The target is an N-acyltransferase (NAT) from Legionella, possibly a single domain of it.

Target sequence: MKLRLAEPKDSLAILHWRNDPHSRAMSRDQKHIDEVSHNLWFEKLLQNPKRLLLIGEMMDEAVGMVRFDQLINGTTWEVSIALAPQFRGQGLSKKLLEKSLNYFHSKYSEAVILAEIKQSNVPSRKLFESLGFQYVSTQGDILCFSYEEAYA

Starting minibinder sequence: DRRRRALRRLRRRAEAAVARQFARLYDEGGEPVGVTVRIYDRRGRQVGEQAITFSAEDSSPLRLNLDPRTRGDVTVYIYDPNGKRYDYTVAN

Folding the sequences together gives this model.
Amino acid sequence: MKLRLAEPKDSLAILHWRNDPHSRAMSRDQKHIDEVSHNLWFEKLLQNPKRLLLIGEMMDEAVGMVRFDQLINGTTWEVSIALAPQFRGQGLSKKLLEKSLNYFHSKYSEAVILAEIKQSNVPSRKLFESLGFQYVSTQGDILCFSYEEAYA
Amino acid sequence: DRRRRALRRLRRRAEAAVARQFARLYDEGGEPVGVTVRIYDRRGRQVGEQAITFSAEDSSPLRLNLDPRTRGDVTVYIYDPNGKRYDYTVAN
Repeated sequence: MKLRLAEPKDSLAILHWRNDPHSRAMSRDQKHIDEVSHNLWFEKLLQNPKRLLLIGEMMDEAVGMVRFDQLINGTTWEVSIALAPQFRGQGLSKKLLEKSLNYFHSKYSEAVILAEIKQSNVPSRKLFESLGFQYVSTQGDILCFSYEEAYA
Repeated sequence: DRRRRALRRLRRRAEAAVARQFARLYDEGGEPVGVTVRIYDRRGRQVGEQAITFSAEDSSPLRLNLDPRTRGDVTVYIYDPNGKRYDYTVAN
């Protein structure tokens, strides 16, 4: 698996992944995203130094994305992962997330990374736990996990 | 020692919850907002209370003050300017 920064050409694939019914059912915000709103959001995201969007590739085909969003406190980032639907169930999430965390830590060695996961999303909980994330808090049906060992 | 490390960990986790809630409120409103934070231990005793407002002139990290005798998990209540409450349970 090869990792790269997102580029303008990725816009429609990312929109498809964000609007996939499985991704929406497991996300905090289940709202459908229209193409115009997405294009404006994506253009701004690519220019924003407080956002990092990484694309995983296999044989020049994009298989998924990992996004890091810097929170307002400047030292905490939120991470999210989405695979293209056709690549789910093949063990690619762990590899993609692990490579993305390694890249992120090469850029932000002292940052704290948080992941928000619906309580019902057992596969995601197991994925993040397998990479050293630890449960830290709950709001409603949303669990928060943290990669604290680099922070402590 | 272990107690000081546990308190620092708990404080850091509570600060992360507040930072996450701030980010959501900021995205919804498009402007920085002040919040009031109240923190309770598992027996219901208040172990922290703080009003937090972002200022462009102050880039200091978010810092929460907790009663140094705080033990175990805490509940963090975050109130937006309209009084809407957001409830977090934070593990120690």

All structures and effects described here came from a prediction model, not from measurement, and real binding may differ.

The first variant changed the binder's R20A, in helix 1, and was predicted to leave the stability of the complex about the same. R20 had lain against the target's L71, L114, E116 and C144, with a salt bridge to E116 and a hydrogen bond to S137. Alanine only grazed L71 and E116, and the binder's Y26 also left the target's I72. The arginine's gains may have been offset by repulsion from the target's nearby R28. The starting design remained the baseline.

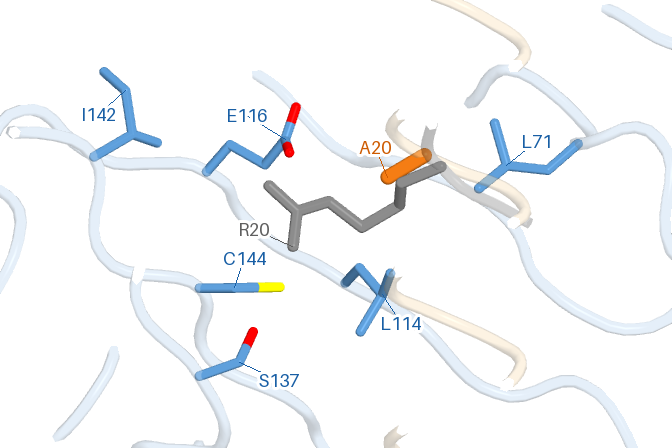
R20A with target residues including L114, E116 and S137; in the close-ups the old side chain is gray, the new one orange and the target's residues blue. Only one of the repeated predictions is pictured each time, with dashes for its possible hydrogen bonds; only those that persist from model to model count as bonds in the text.

R12V, also in helix 1, was predicted to destabilize the complex greatly. The binder's R12 had formed a salt bridge with the target's E148, which short, uncharged valine cannot do. The variant could not be placed on the target with confidence, so the lost charge pair is a plausible cause but not a demonstrated one.

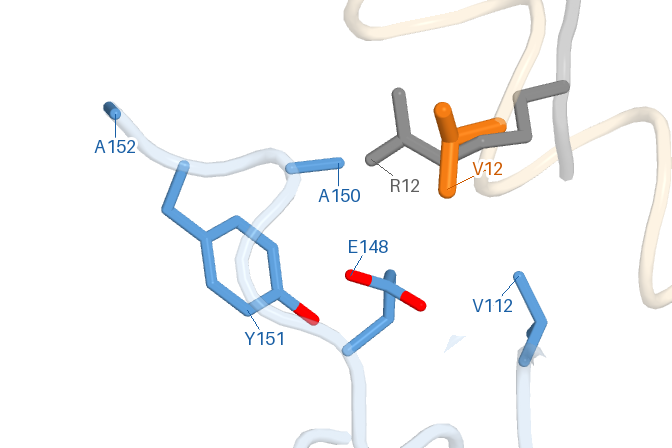
R12V with the target's V112, E148 and Y151.

For Y86F, in strand 4 of the binder, the predicted effect was neutral. Both rings merely brushed the target's Q139, suggesting that the tyrosine hydroxyl contributed little. The change was not kept.

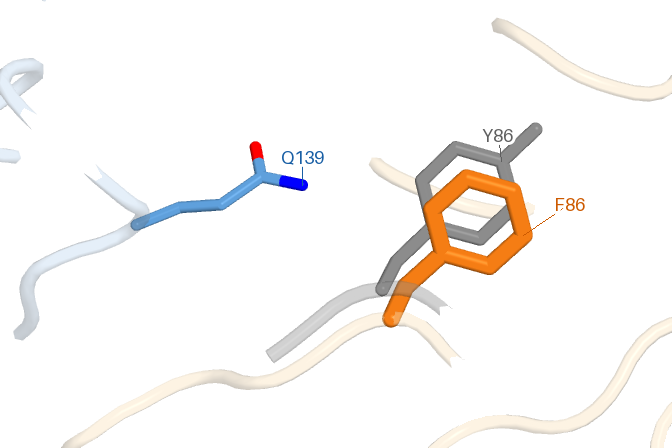
Y86F with the target's Q139.

The helix 1 change Q21L had a strongly negative predicted effect. The binder's Q21 had been hydrogen-bonded to the target's Q139, and with leucine the model found no reliable binding arrangement. Leucine is of similar size but has no polar group, so the position probably needed more than bulk.

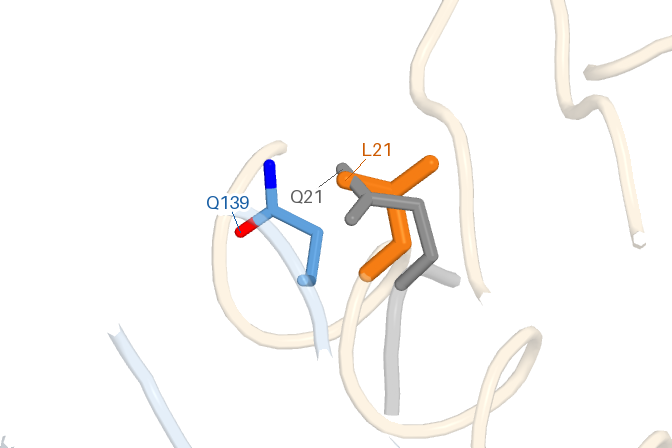
Q21L with the target's Q139.

D87E, in strand 4, made no appreciable difference to predicted stability and was set aside. The binder's aspartate had only skirted the target's T138, Q139 and G140, and glutamate stayed just as marginal beside T138 and Q139. Lengthening the acid gave it no new partner.

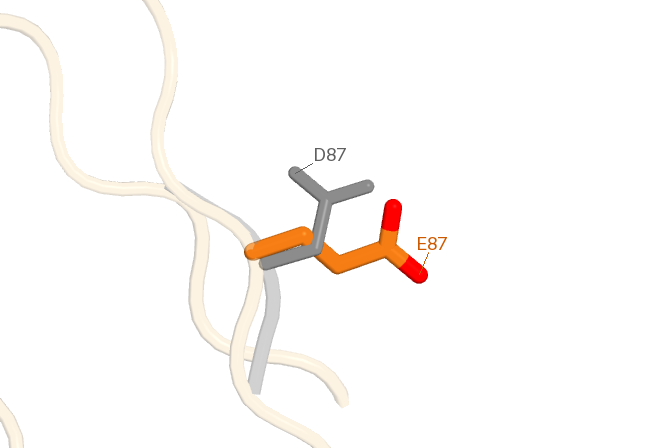
D87E, with no target residue close enough to be drawn.

A large destabilization was predicted for Y88Q, the next position along the strand. The binder's Y88 had both rested against the target's Q139 and hydrogen-bonded to it. With glutamine, the binder's placement became uncertain. Since glutamine can also form hydrogen bonds, the broad, rigid ring may have been what mattered.

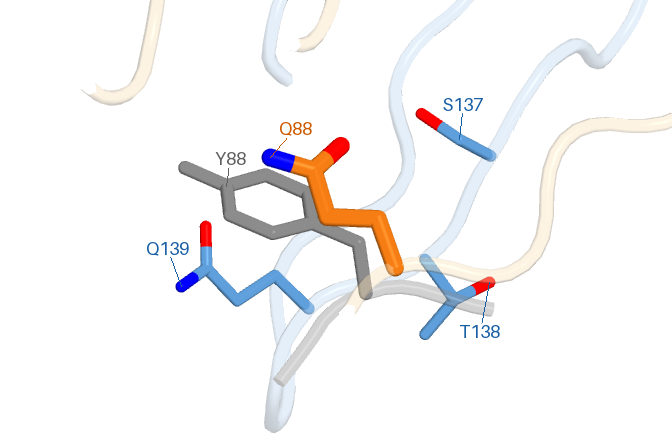
Y88Q with the target's S137, T138 and Q139.

R24E reversed a charge in helix 1, with an essentially neutral predicted effect. The binder's R24 had made a salt bridge with the target's E116 and a hydrogen bond with Q139, while pressing against the like-charged R28. Glutamate held no lasting contact, and the binder's R20 came off the target's L71. As at position 20, attraction and repulsion may have roughly cancelled. The baseline was still the starting design.

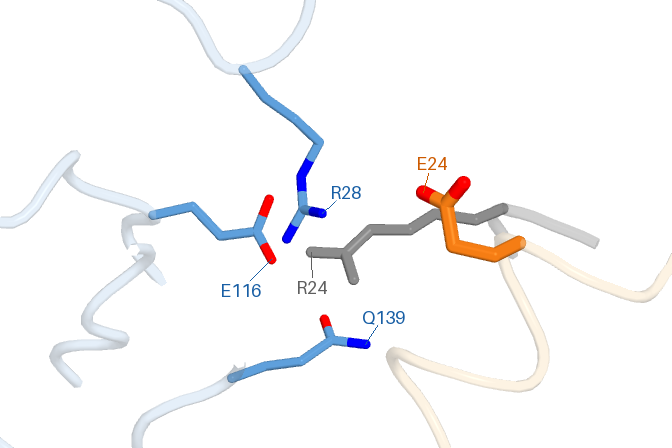
R24E with the target's R28, E116 and Q139.

A16F, in helix 1, was predicted to stabilize the complex. The binder's alanine had reached only the target's L114, whereas phenylalanine spread across V112, L114, S146 and E148. Valine and leucine on the face of a sheet offer a nonpolar surface, and covering it with a ring probably explains the gain, even though the binder's R20 lost touch with the target's L71. This variant became the baseline.

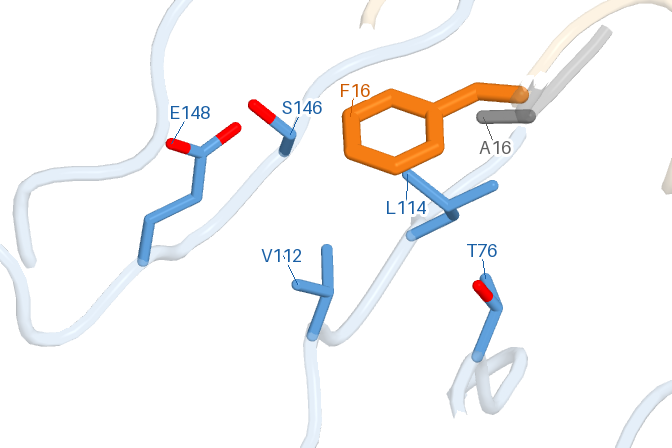
A16F with target residues including V112, L114, S146 and E148.

The predicted effect of F54G, in a binder loop, was negative. F54 had rested on the target's I72, and glycine made no persistent contact. Losing this hydrophobic pairing is the likely reason, though glycine may also have loosened the loop. F54 was retained.

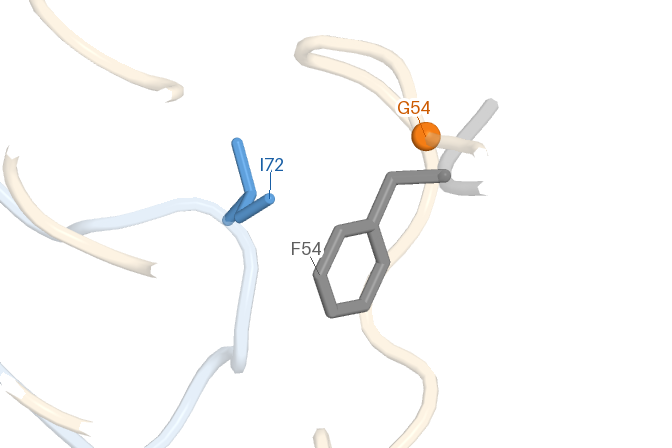
F54G with the target's I72.

R13V, in helix 1, was predicted to destabilize the complex severely and was discarded. Valine lay against the target's V136 just as arginine had, and the binder's R20 even regained the target's L71. The contacts do not account for this outcome.

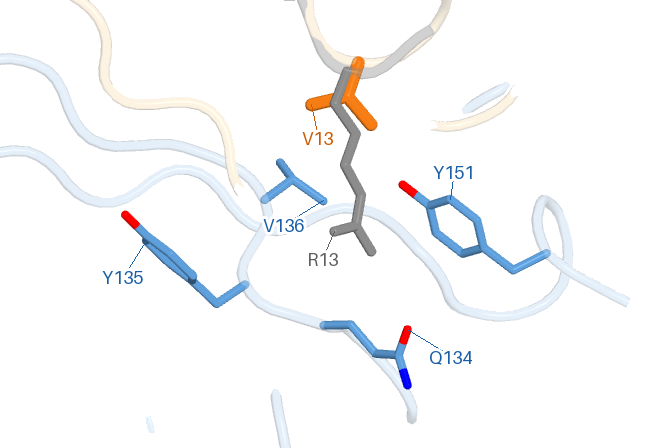
R13V with the target's Q134, Y135, V136 and Y151.

With A19L, further along the same helix, the predicted effect was positive. In the baseline, the binder's A19 had only lightly met the target's L71 and N73. Leucine settled against N73, while the binder's Y26 lost its contact with the target's I72. The longer side chain presumably filled space beside this target loop, since even a polar residue like asparagine offers a surface to lie against. The new baseline carried both F16 and L19.

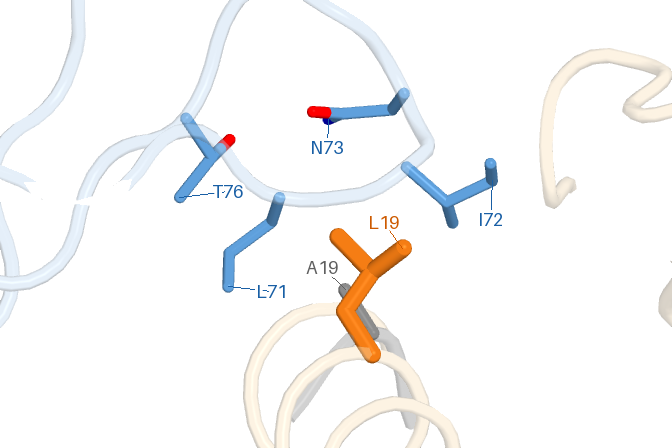
A19L with the target's L71, I72, N73 and T76.

F16A restored the original alanine and was predicted to destabilize the complex. In this baseline the binder's F16 had covered the target's T76, V112 and L114, of which alanine kept only L114. Elsewhere, the binder's R20 gained a hydrogen bond to the target's S137, and Q21 lost its bond to the target's Q139. The reversal suggested that the ring still helped with L19 present, and F16 stayed.

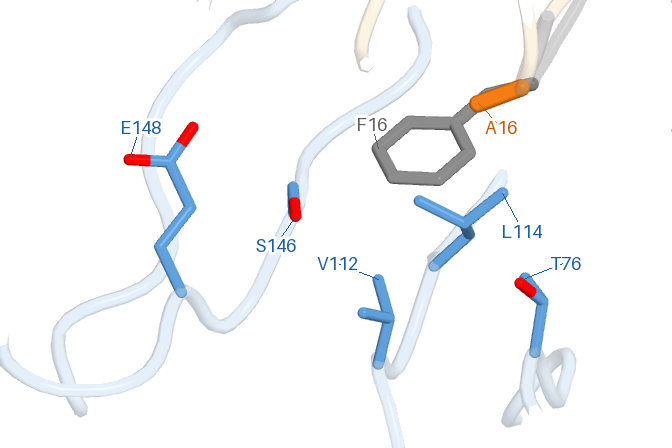
F16A with target residues including T76, V112 and L114.

Stabilization was predicted for A23R, in helix 1. The binder's alanine had scarcely reached the target's L71. Arginine lay along D69, L71 and E78 and formed salt bridges with both acids, while the binder's R20 picked up the hydrogen bond to the target's S137. Arginine suits such a site because its hydrocarbon stem can cover a leucine while its charged tip reaches carboxylates. These gains apparently outweighed the closeness of the target's positive R67, and R23 joined F16 and L19 in the baseline.

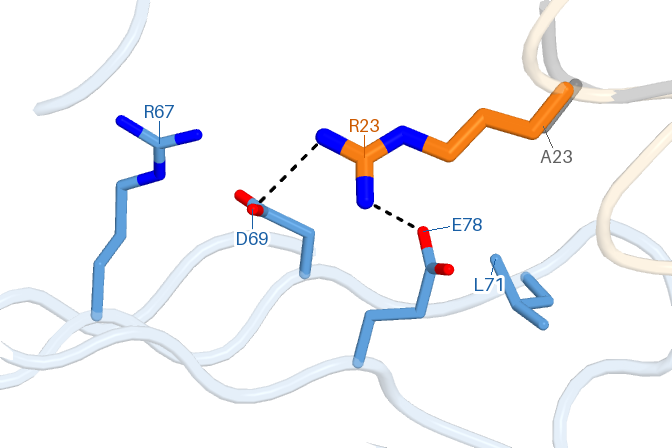
A23R with the target's R67, D69, L71 and E78.

Q21R had a large negative predicted effect and was not adopted. The binder's hydrogen bond to the target's Q139 disappeared, arginine found no stable partner, and the binder shifted on the target. Its R20 moved away from the target's R28 and lost a salt bridge with E78, and its R23 no longer lay against E78. Together with Q21L, this suggested that the position depended on glutamine's particular reach and neutral amide.

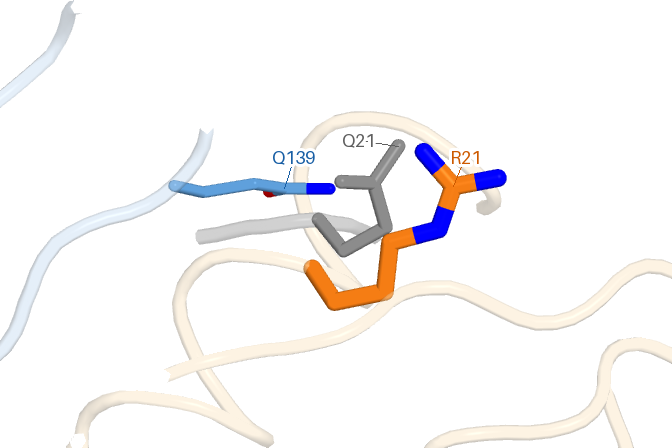
Q21R with the target's Q139.

Predicted stability was about unchanged by F22L, in helix 1. Leucine sat on the target's I72 as phenylalanine had, and the binder's L19 now reached I72 too. Meanwhile the binder's R23 lost its close fit against the target's E78 and approached the positive R51. Either hydrophobic side chain seemed adequate here, and the baseline kept F22.

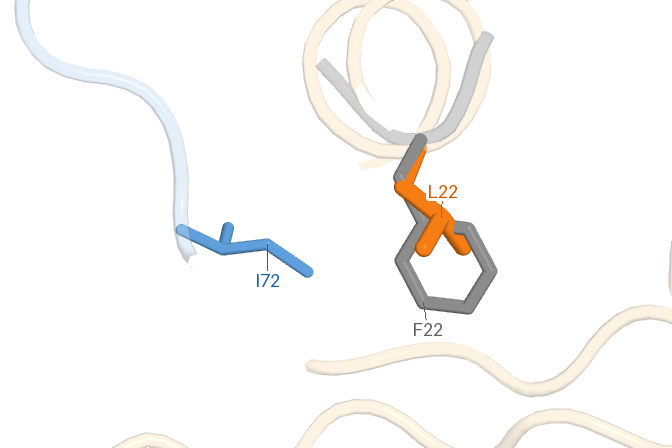
F22L with the target's I72.

R13E, in helix 1, was predicted to destabilize the complex sharply and was dropped. Glutamate still touched the target's V136, but the binder's V90 came off the target's S137, and its R20 drew away from the target's R28 and lost the salt bridge with E78. Valine and glutamate had both kept the V136 contact and both fared badly, so arginine's length or positive charge may have mattered in a way the local contacts did not reveal.

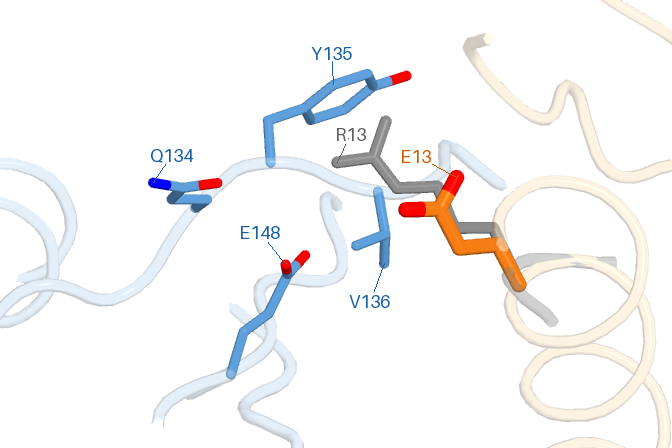
R13E with the target's Q134, Y135, V136 and E148.

The best design overall combined A16F, A19L and A23R. It was predicted to form a far more stable complex than the starting design, and its interface was modelled with confidence.

Final sequence: DRRRRALRRLRRRAEFAVLRQFRRLYDEGGEPVGVTVRIYDRRGRQVGEQAITFSAEDSSPLRLNLDPRTRGDVTVYIYDPNGKRYDYTVAN

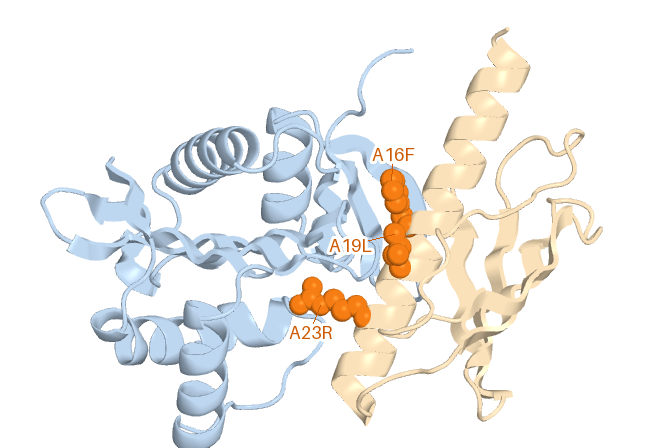
The whole final complex, with the target pale blue, the binder pale orange and the side chains that differ from the start as orange spheres.

The predictions favored a binder that laid helix 1 across the target's sheet and ran strand 4 along its edge. There the binder's T89 and A91 made backbone hydrogen bonds with the target's T138 and V136, although neither position was varied. On the helix, the preferred side chains were a large aromatic at 16 over the target's V112 and L114, leucine at 19 against N73, and arginine at 23 to pair with D69 and E78. The target's I72 was well served by phenylalanine at binder position 54 and by either phenylalanine or leucine at 22.

The predictions also favored keeping the binder's Q21 and Y88 beside the target's Q139, R13 at V136, and R12, which had paired with E148 in the starting design. The changes to avoid were replacing any of these four, where every substitution tried carried a large predicted cost, and stripping the rings from 16 or 54. Binder positions 86 and 87 tolerated conservative changes. Positions 20 and 24, near the target's R28, each tolerated losing arginine in the starting design, so a salt bridge in the model did not by itself mark a residue as essential.